# Fitting a nanobody to a relaxase surface

How can a binder cover exposed aromatic rings while satisfying the acids and amides beside them? Burying hydrophobic surface is generally favorable, but polar groups that lose water need new partners. This site, on a relaxase/mobilization nuclease domain-containing protein from Eubacteriales, presents both.

Target: MAVNKTINKRTNTHGAMRNCIEYVLRQDKTSELLTYVTGPYCHNEINYDLVYRTFLEEKKMWNKDTGRMYAHNIISWHKDEQITPEQAFEFGKEFAENWFSGFQTLVAVHKDKDHIHCHLVTNSVSYEDGRK

Starting nanobody (VHH): EVQLVESGGGLVQAGGSLRLSCAASGFTSSKSFFTWYRQAPGKEREWVAAISSKDRTFYADSVKGRFTISRDNSKNTVYLQMNSLKPEDTAVYYCNVFKPAEGGDLYSYWGQGTQVTVSS

In silico complex, binder last:
Amino acid sequence: MAVNKTINKRTNTHGAMRNCIEYVLRQDKTSELLTYVTGPYCHNEINYDLVYRTFLEEKKMWNKDTGRMYAHNIISWHKDEQITPEQAFEFGKEFAENWFSGFQTLVAVHKDKDHIHCHLVTNSVSYEDGRK
Amino acid sequence: EVQLVESGGGLVQAGGSLRLSCAASGFTSSKSFFTWYRQAPGKEREWVAAISSKDRTFYADSVKGRFTISRDNSKNTVYLQMNSLKPEDTAVYYCNVFKPAEGGDLYSYWGQGTQVTVSS
């Protein structure tokens, strides 16, 4: 059963944001490097340092480097639901485009023994107009 | 308030057809991904079919070729056309949507379900 999960963590520090992005992009959890970042950055390479820097620079550009730094959402399917990692990834990208339009969102699919997880990490400041 | 209401279930003989409806209210359904799940007695809830905001459709292998998911945005309604029904399709069918709340946190919303019973 697809189950969404919002991660209730402290999300108000740069360190927490960096750690979240690094965790989501760890190769030992990503079965096929199914990663994507929405918005205008990270066209040629996705790594945690680059994604972290673009998130941070957007906050600095709009002078909104306070408060909540990001949101981390996870959509999970049990292995018996017969969804492929590629299908979960396409769902995740489309979801981010629909609901987080104008905000950078890192989309990454992880597979463990029992589940496929689609991680969505969304910047708190819009690259379009600096809205939060 | 977000609400999902399923309808169209019932008793049908094997080989028959049913059309389920999921009526949505309280949010912009045209941006939403809708998913059908089912749960047979004593079993875990199973994913069946999904439709994206761009009308891309996805099906579990067990229903491919027999079930068709569709949507009518003017009625805020998603449908599941079920053909060539088998006793194994007997379950409560649920409609589901994921939607962000304030602050960007994602929530999952479910209907109450509609019973489908397929007799041999």

All structures and outcomes here come from computational predictions assessed at the interface, not from measurements. Numbering is sequential along each chain rather than by an antibody scheme. Each variant is built from and compared with the baseline, the best design so far.

## L106I

Binder Leu106, in the CDR3 loop, lies against target Asn4, Asn73, Ile75 and Phe95. Is predicted binding weaker or stronger with L106I?

Result: Stronger, and this becomes the baseline. Ile106 trades target Ile75 for Phe100 and loses a backbone hydrogen bond to Thr6. Branching nearer the backbone may suit this hydrophobic patch.

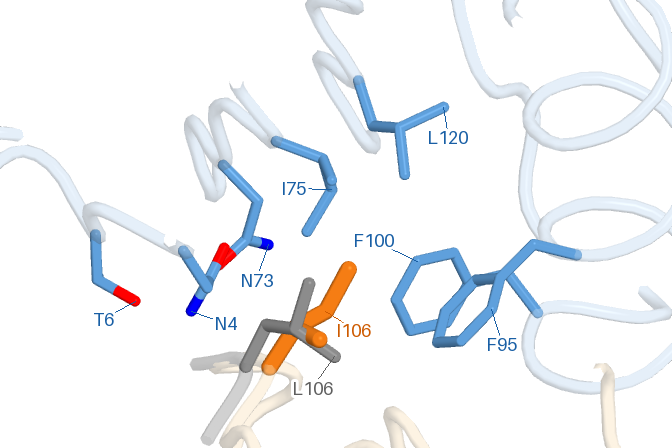
L106I, with the old side chain gray, the new one orange, and target residues including Ile75, Phe95 and Phe100 blue. In every panel, a dashed line is a polar contact in that particular model; some don't hold up in repeat predictions, and the text doesn't count them.

## I106Y

Binder Ile106 sits among target Asn4, Asn73, Phe95 and Phe100. Does I106Y improve modelled binding?

Result: No, it is far worse, and the baseline stays. No reliable binding pose emerges, perhaps because the ring is too bulky here.

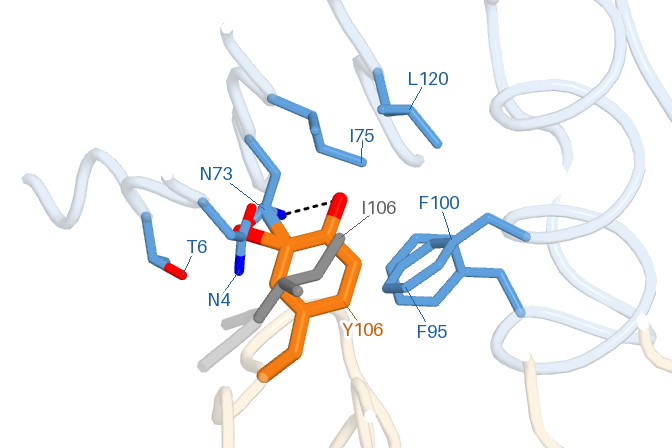
I106Y beside target Asn73, Phe95 and Phe100.

## S53T and F98W

Binder Ser53, in CDR2, hydrogen-bonds to target Asn98, while CDR3's Phe98 contacts target Ala2, Asn4, Ile75, Phe91 and Phe95. Could S53T with F98W weaken the interaction?

Result: Yes, a large loss is predicted, so both are dropped. The model finds no convincing placement. Tryptophan may crowd its neighbors, but threonine could also be responsible.

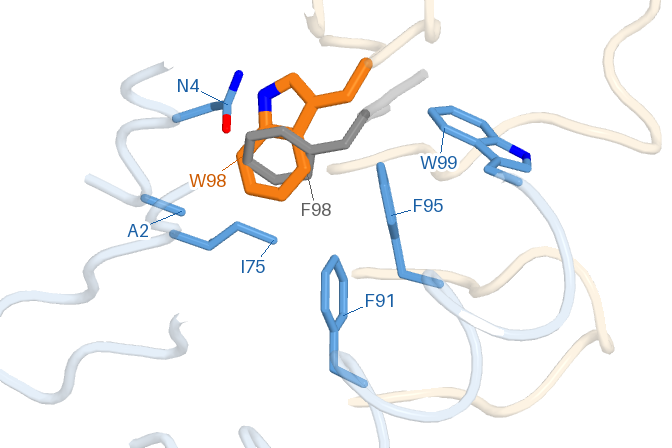
F98W among target Ile75, Phe91 and Phe95.

## K99V and I106T

In CDR3, Lys99 rests on target Trp99, and Ile106 meets target Phe95 and Phe100. Is the binder weaker or stronger with K99V and I106T?

Result: Much weaker in the prediction, with no dependable pose, so the baseline holds. Threonine's hydroxyl may suit the hydrophobic patch poorly, though the edits cannot be separated.

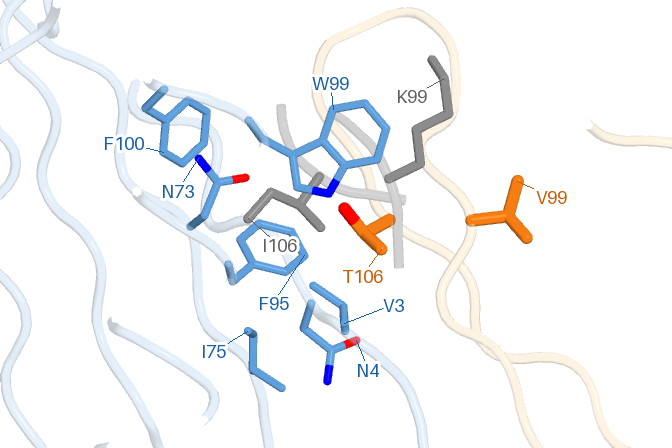
K99V and I106T near target Phe95, Trp99 and Phe100.

## R56Y and G103F

CDR2's Arg56 forms a salt bridge with target Glu90, and the backbone of CDR3's Gly103 hydrogen-bonds to target Arg68. Do R56Y and G103F help?

Result: No, predicted binding stays about the same, and neither is kept. Both interactions disappear. Tyr56 only grazes target Glu94, as the new phenylalanine does target Arg68 and Ala71. The contacts do not explain why this costs so little.

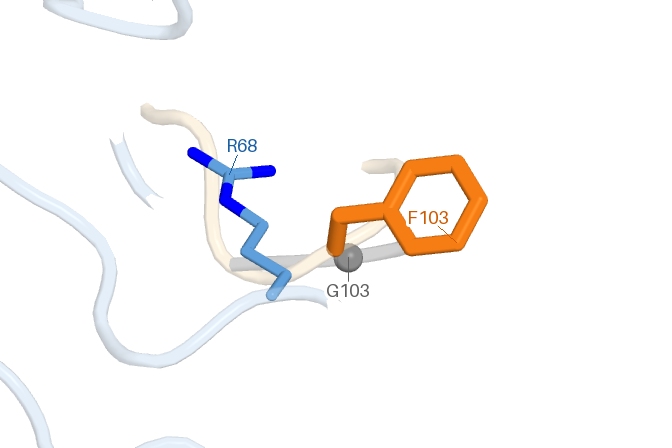
G103F beside target Arg68.

## F58M and G104L

CDR2's Phe58 touches target Gln87, while CDR3's Gly104 makes a backbone hydrogen bond to target Asn73. Could F58M with G104L weaken binding?

Result: Unlikely; it is predicted to be far stronger, and both enter the baseline. Met58 still meets target Gln87. Leu104 keeps the hydrogen bond and adds packing against target Ala71, Phe100 and Thr122. Filling that space plausibly helps, although neither edit is tested alone.

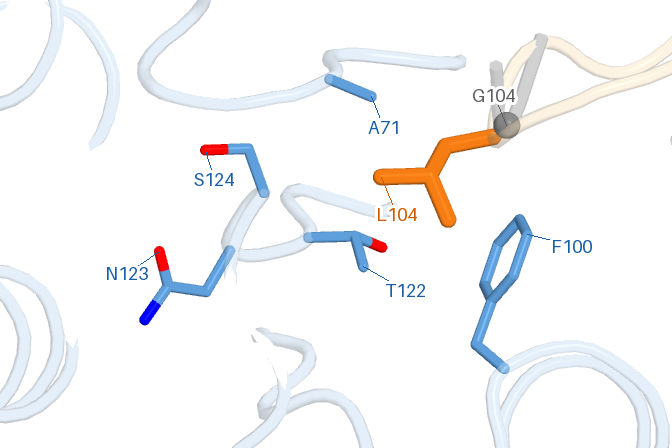
G104L with target Ala71, Phe100 and Thr122.

## D105G and S108D

In CDR3, Asp105 touches target Thr6 and pairs with target Arg68, while Ser108's backbone hydrogen-bonds to target Asn4. Is binding weaker or stronger with D105G and S108D?

Result: Stronger in the model, and both carry forward. Each new residue makes only glancing contact, but binder Phe33 gains packing on target Glu94, and binder Tyr37 shifts its hydrogen bond from target Ala2 to Trp77. The benefit may be indirect, through a resettled loop.

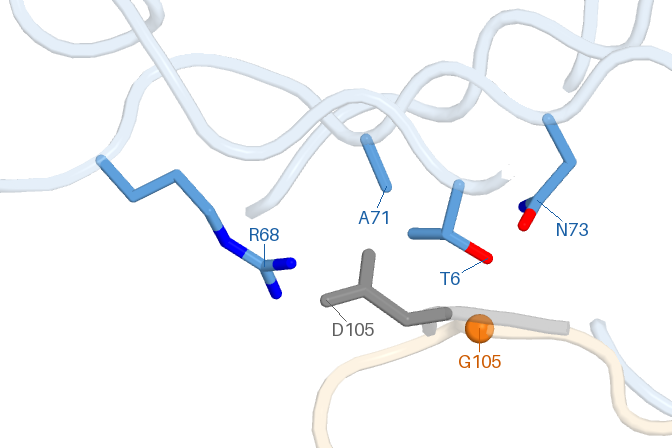
D105G near target Thr6, Arg68 and Asn73.

## F34Y, K99I and Y107E

CDR1's Phe34 has no lasting target contact, and binder Lys99 and Tyr107 only brush the target, the former at Phe95 and Trp99, the latter at Asn4. Do F34Y, K99I and Y107E improve binding?

Result: Yes, predicted binding rises, and all three join the baseline. Only Ile99 reaches the target, skimming Phe95. Elsewhere, binder Thr28 and Ala60 gain contact with target Trp99 and Gln82, respectively. The edited residues' own contacts do not explain the gain.

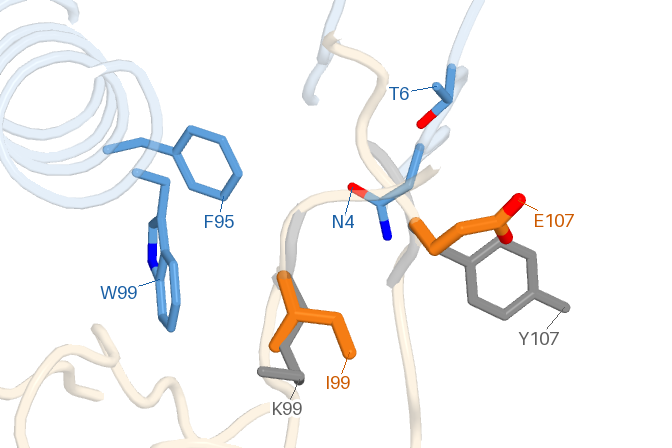
K99I and Y107E with target Asn4, Phe95 and Trp99.

## S53G and K54G

In CDR2, Ser53 hydrogen-bonds to target Glu94 and Asn98, and Lys54 lightly touches target Glu94. Could S53G with K54G weaken the interaction?

Result: Yes, the modelled interaction weakens greatly, and the baseline stays. Neither glycine holds a contact, and binder Lys31 loses contacts with target Asn98. A missing hydroxyl and a looser loop are plausible causes.

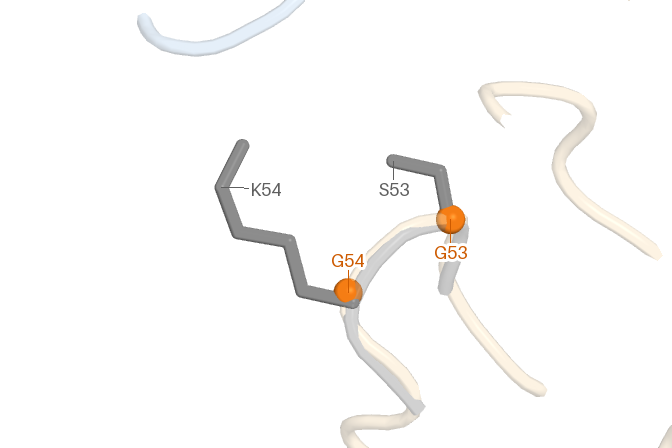
S53G and K54G, with the old binder overlaid on the new pose and no target residue close enough to draw.

## S32A and F33M

In CDR1, Ser32 grazes target Trp99, and Phe33 lies against target Phe91 and Glu94. Is the binder weaker or stronger with S32A and F33M?

Result: Far weaker by prediction, so neither stays. Ala32 makes no steady contact, and Met33 meets target Phe91 and Phe95. Binder Thr28 and Lys31 lose contacts with target Trp99 and Asn98, suggesting that CDR1 shifts.

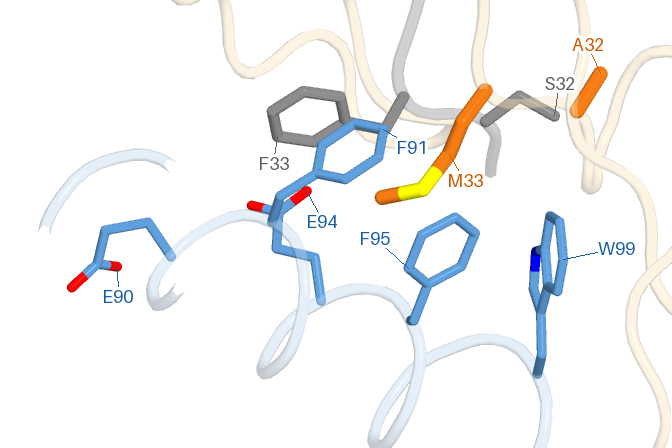
S32A and F33M near target Phe91, Glu94 and Trp99.

## K54N, I106M and D108S

Binder Ile106 now contacts target Asn73, Ile75 and Phe95, while binder Lys54 and Asp108 skim target Glu94 and Asn4, respectively. Do K54N, I106M and D108S improve binding?

Result: No, computed binding is far worse, and the baseline holds. Asn54 remains peripheral, Ser108 hydrogen-bonds to target Asn4, and Met106 adds target Trp99 and Phe100. Losing position 106's backbone bond to target Asn73, along with CDR1 contacts, may outweigh those additions.

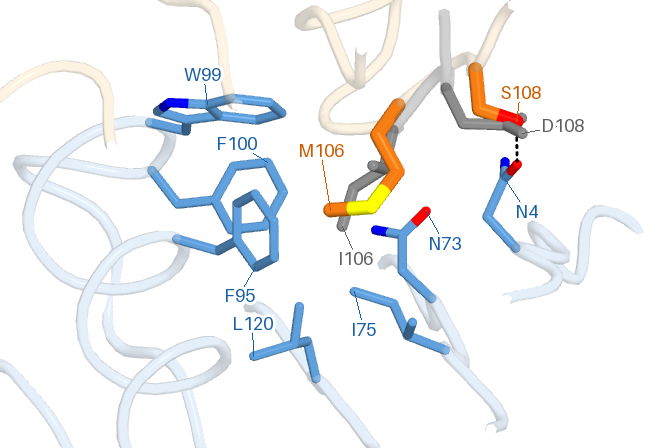
I106M and D108S with target Asn4, Asn73 and Phe95.

## F33M and I106V

Binder Phe33 meets target Phe91 and Glu94, and binder Ile106 meets target Asn73, Ile75 and Phe95. Could F33M with I106V weaken binding?

Result: Yes, the predicted loss is large, and both are discarded. Met33 adds target Phe95, while Val106 leaves target Ile75 and reaches Trp99 and Phe100. The shorter side chain may reseat the binder, which loses hydrogen bonds from Lys31 and Ser53.

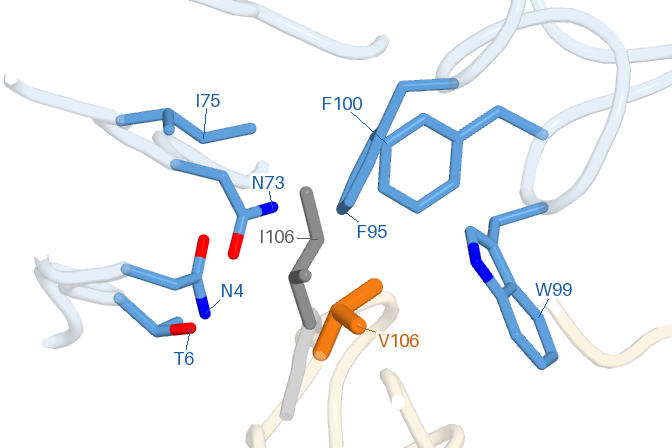
I106V among target Ile75, Phe95, Trp99 and Phe100.

## K31L and I99W

CDR1's Lys31 hydrogen-bonds to target Asn98 and rests on target Trp99, while binder Ile99 brushes target Phe95. Is binding weaker or stronger with K31L and I99W?

Result: Much weaker in the model, leaving the baseline unchanged. Both new side chains touch target Trp99, but position 31 loses its bonds to target Asn98. Hydrophobic contact seems a poor substitute for them.

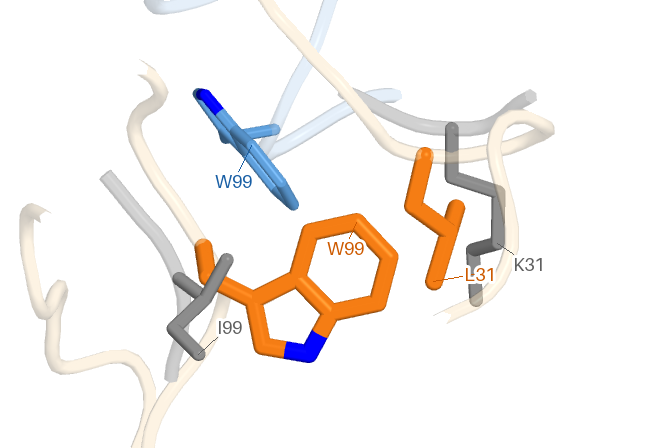
K31L and I99W near target Trp99, with the old binder overlaid on the new pose.

## S53G and G105R

Binder Ser53 hydrogen-bonds to target Glu94 and Asn98, and binder Gly105 skims target Asn73 and Phe100. Do S53G and G105R help?

Result: No, predicted binding falls sharply, so neither is kept. Gly53 loses those bonds, and Arg105 only grazes target Asn8, Asn73 and Phe100. This again suggests that the serine matters, without isolating it.

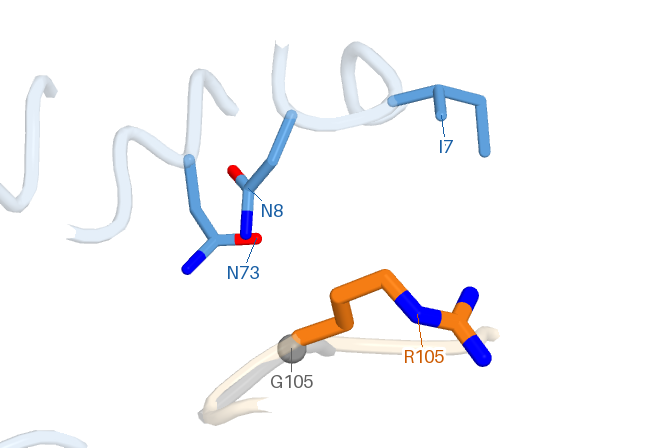
G105R near target Ile7, Asn8 and Asn73.

## S32I and F33M

Binder Ser32 scarcely reaches target Trp99, while binder Phe33 contacts target Phe91 and Glu94. Could S32I with F33M weaken the interaction?

Result: Unlikely; it is expected to stay similar, and the baseline remains. Ile32 settles against target Trp99 and Met33 adds target Phe95, while other contacts lapse. Either methionine is tolerable and its earlier partner edits do the damage, or Ile32 compensates for it.

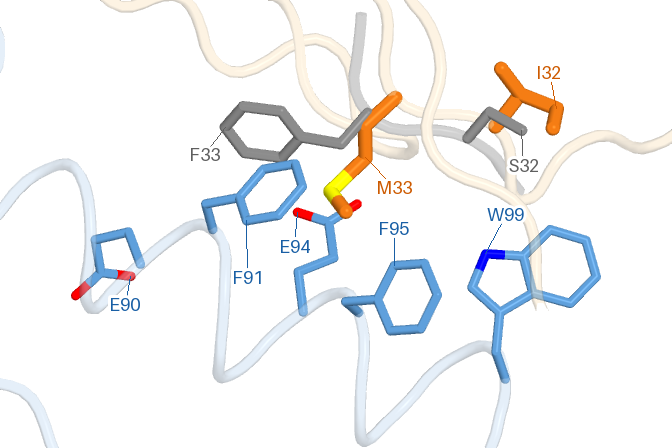
S32I and F33M with target Phe91, Phe95 and Trp99.

## F98V

Binder Phe98 nestles among target Asn4, Ile75, Phe91 and Phe95. Is predicted binding weaker or stronger with F98V?

Result: Weaker, so phenylalanine stays. Val98 gives up those contacts and touches target Trp99 instead. It is probably too small to span the patch.

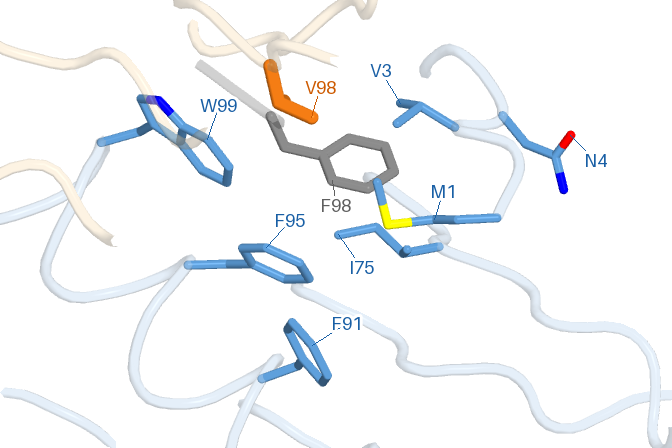
F98V among target Ile75, Phe91, Phe95 and Trp99.

## M58N and L104T

Binder Met58 lies along target Gln87 and Glu90, and binder Leu104 against target Phe100, Phe103 and Thr122. Do M58N and L104T improve binding?

Result: No, modelled binding is far worse, and both are dropped. The binder adopts a different pose, with Asn58 at target Met61 and Trp62, and Thr104 brushing target Arg18 and Tyr52. Smaller polar side chains probably cannot sustain the previous packing.

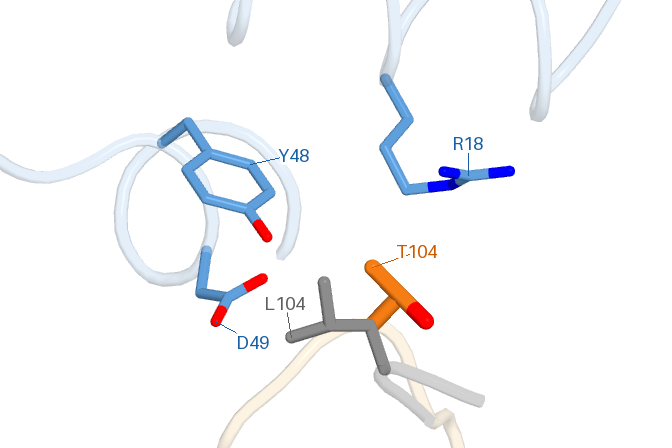
L104T near target Arg18, Tyr48 and Asp49, with the old binder overlaid on the new pose.

## The resulting design

The best design carries F34Y, F58M, K99I, G104L, D105G, L106I, Y107E and S108D. It has a confidently modelled interface and is predicted to bind far better than the start.

Final sequence: EVQLVESGGGLVQAGGSLRLSCAASGFTSSKSFYTWYRQAPGKEREWVAAISSKDRTMYADSVKGRFTISRDNSKNTVYLQMNSLKPEDTAVYYCNVFIPAEGLGIEDYWGQGTQVTVSS

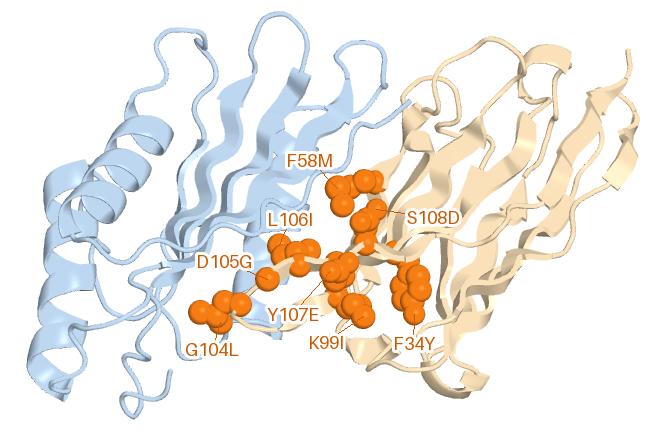
The whole final complex, with the target pale blue, the binder pale orange and the changed side chains as orange spheres.

## What this target wants

The predictions favor well-fitted hydrophobic side chains in CDR3: Phe98 against target Ile75, Phe91 and Phe95, Leu104 against target Phe100, Phe103 and Thr122, and Ile106 against target Ile75 and Phe95. The backbones of Leu104 and Ile106 also hydrogen-bond to target Asn73. Single edits support the choices at 98 and 106, whereas Leu104 shares its evidence with Met58.

Around this core, they favor hydrogen bonds from binder Lys31 to target Asn98 and from binder Ser53 to target Glu94 and Asn98, plus nonpolar packing at binder positions 33 and 58.

They argue against tyrosine at binder position 106 and valine at 98. Combined edits also caution against tryptophan at 98, glycine at 53, leucine at 31, small polar residues at 58 and 104, and threonine, methionine or valine at 106. Extra hydrophobic contact is not expected to help when it costs the surrounding hydrogen bonds.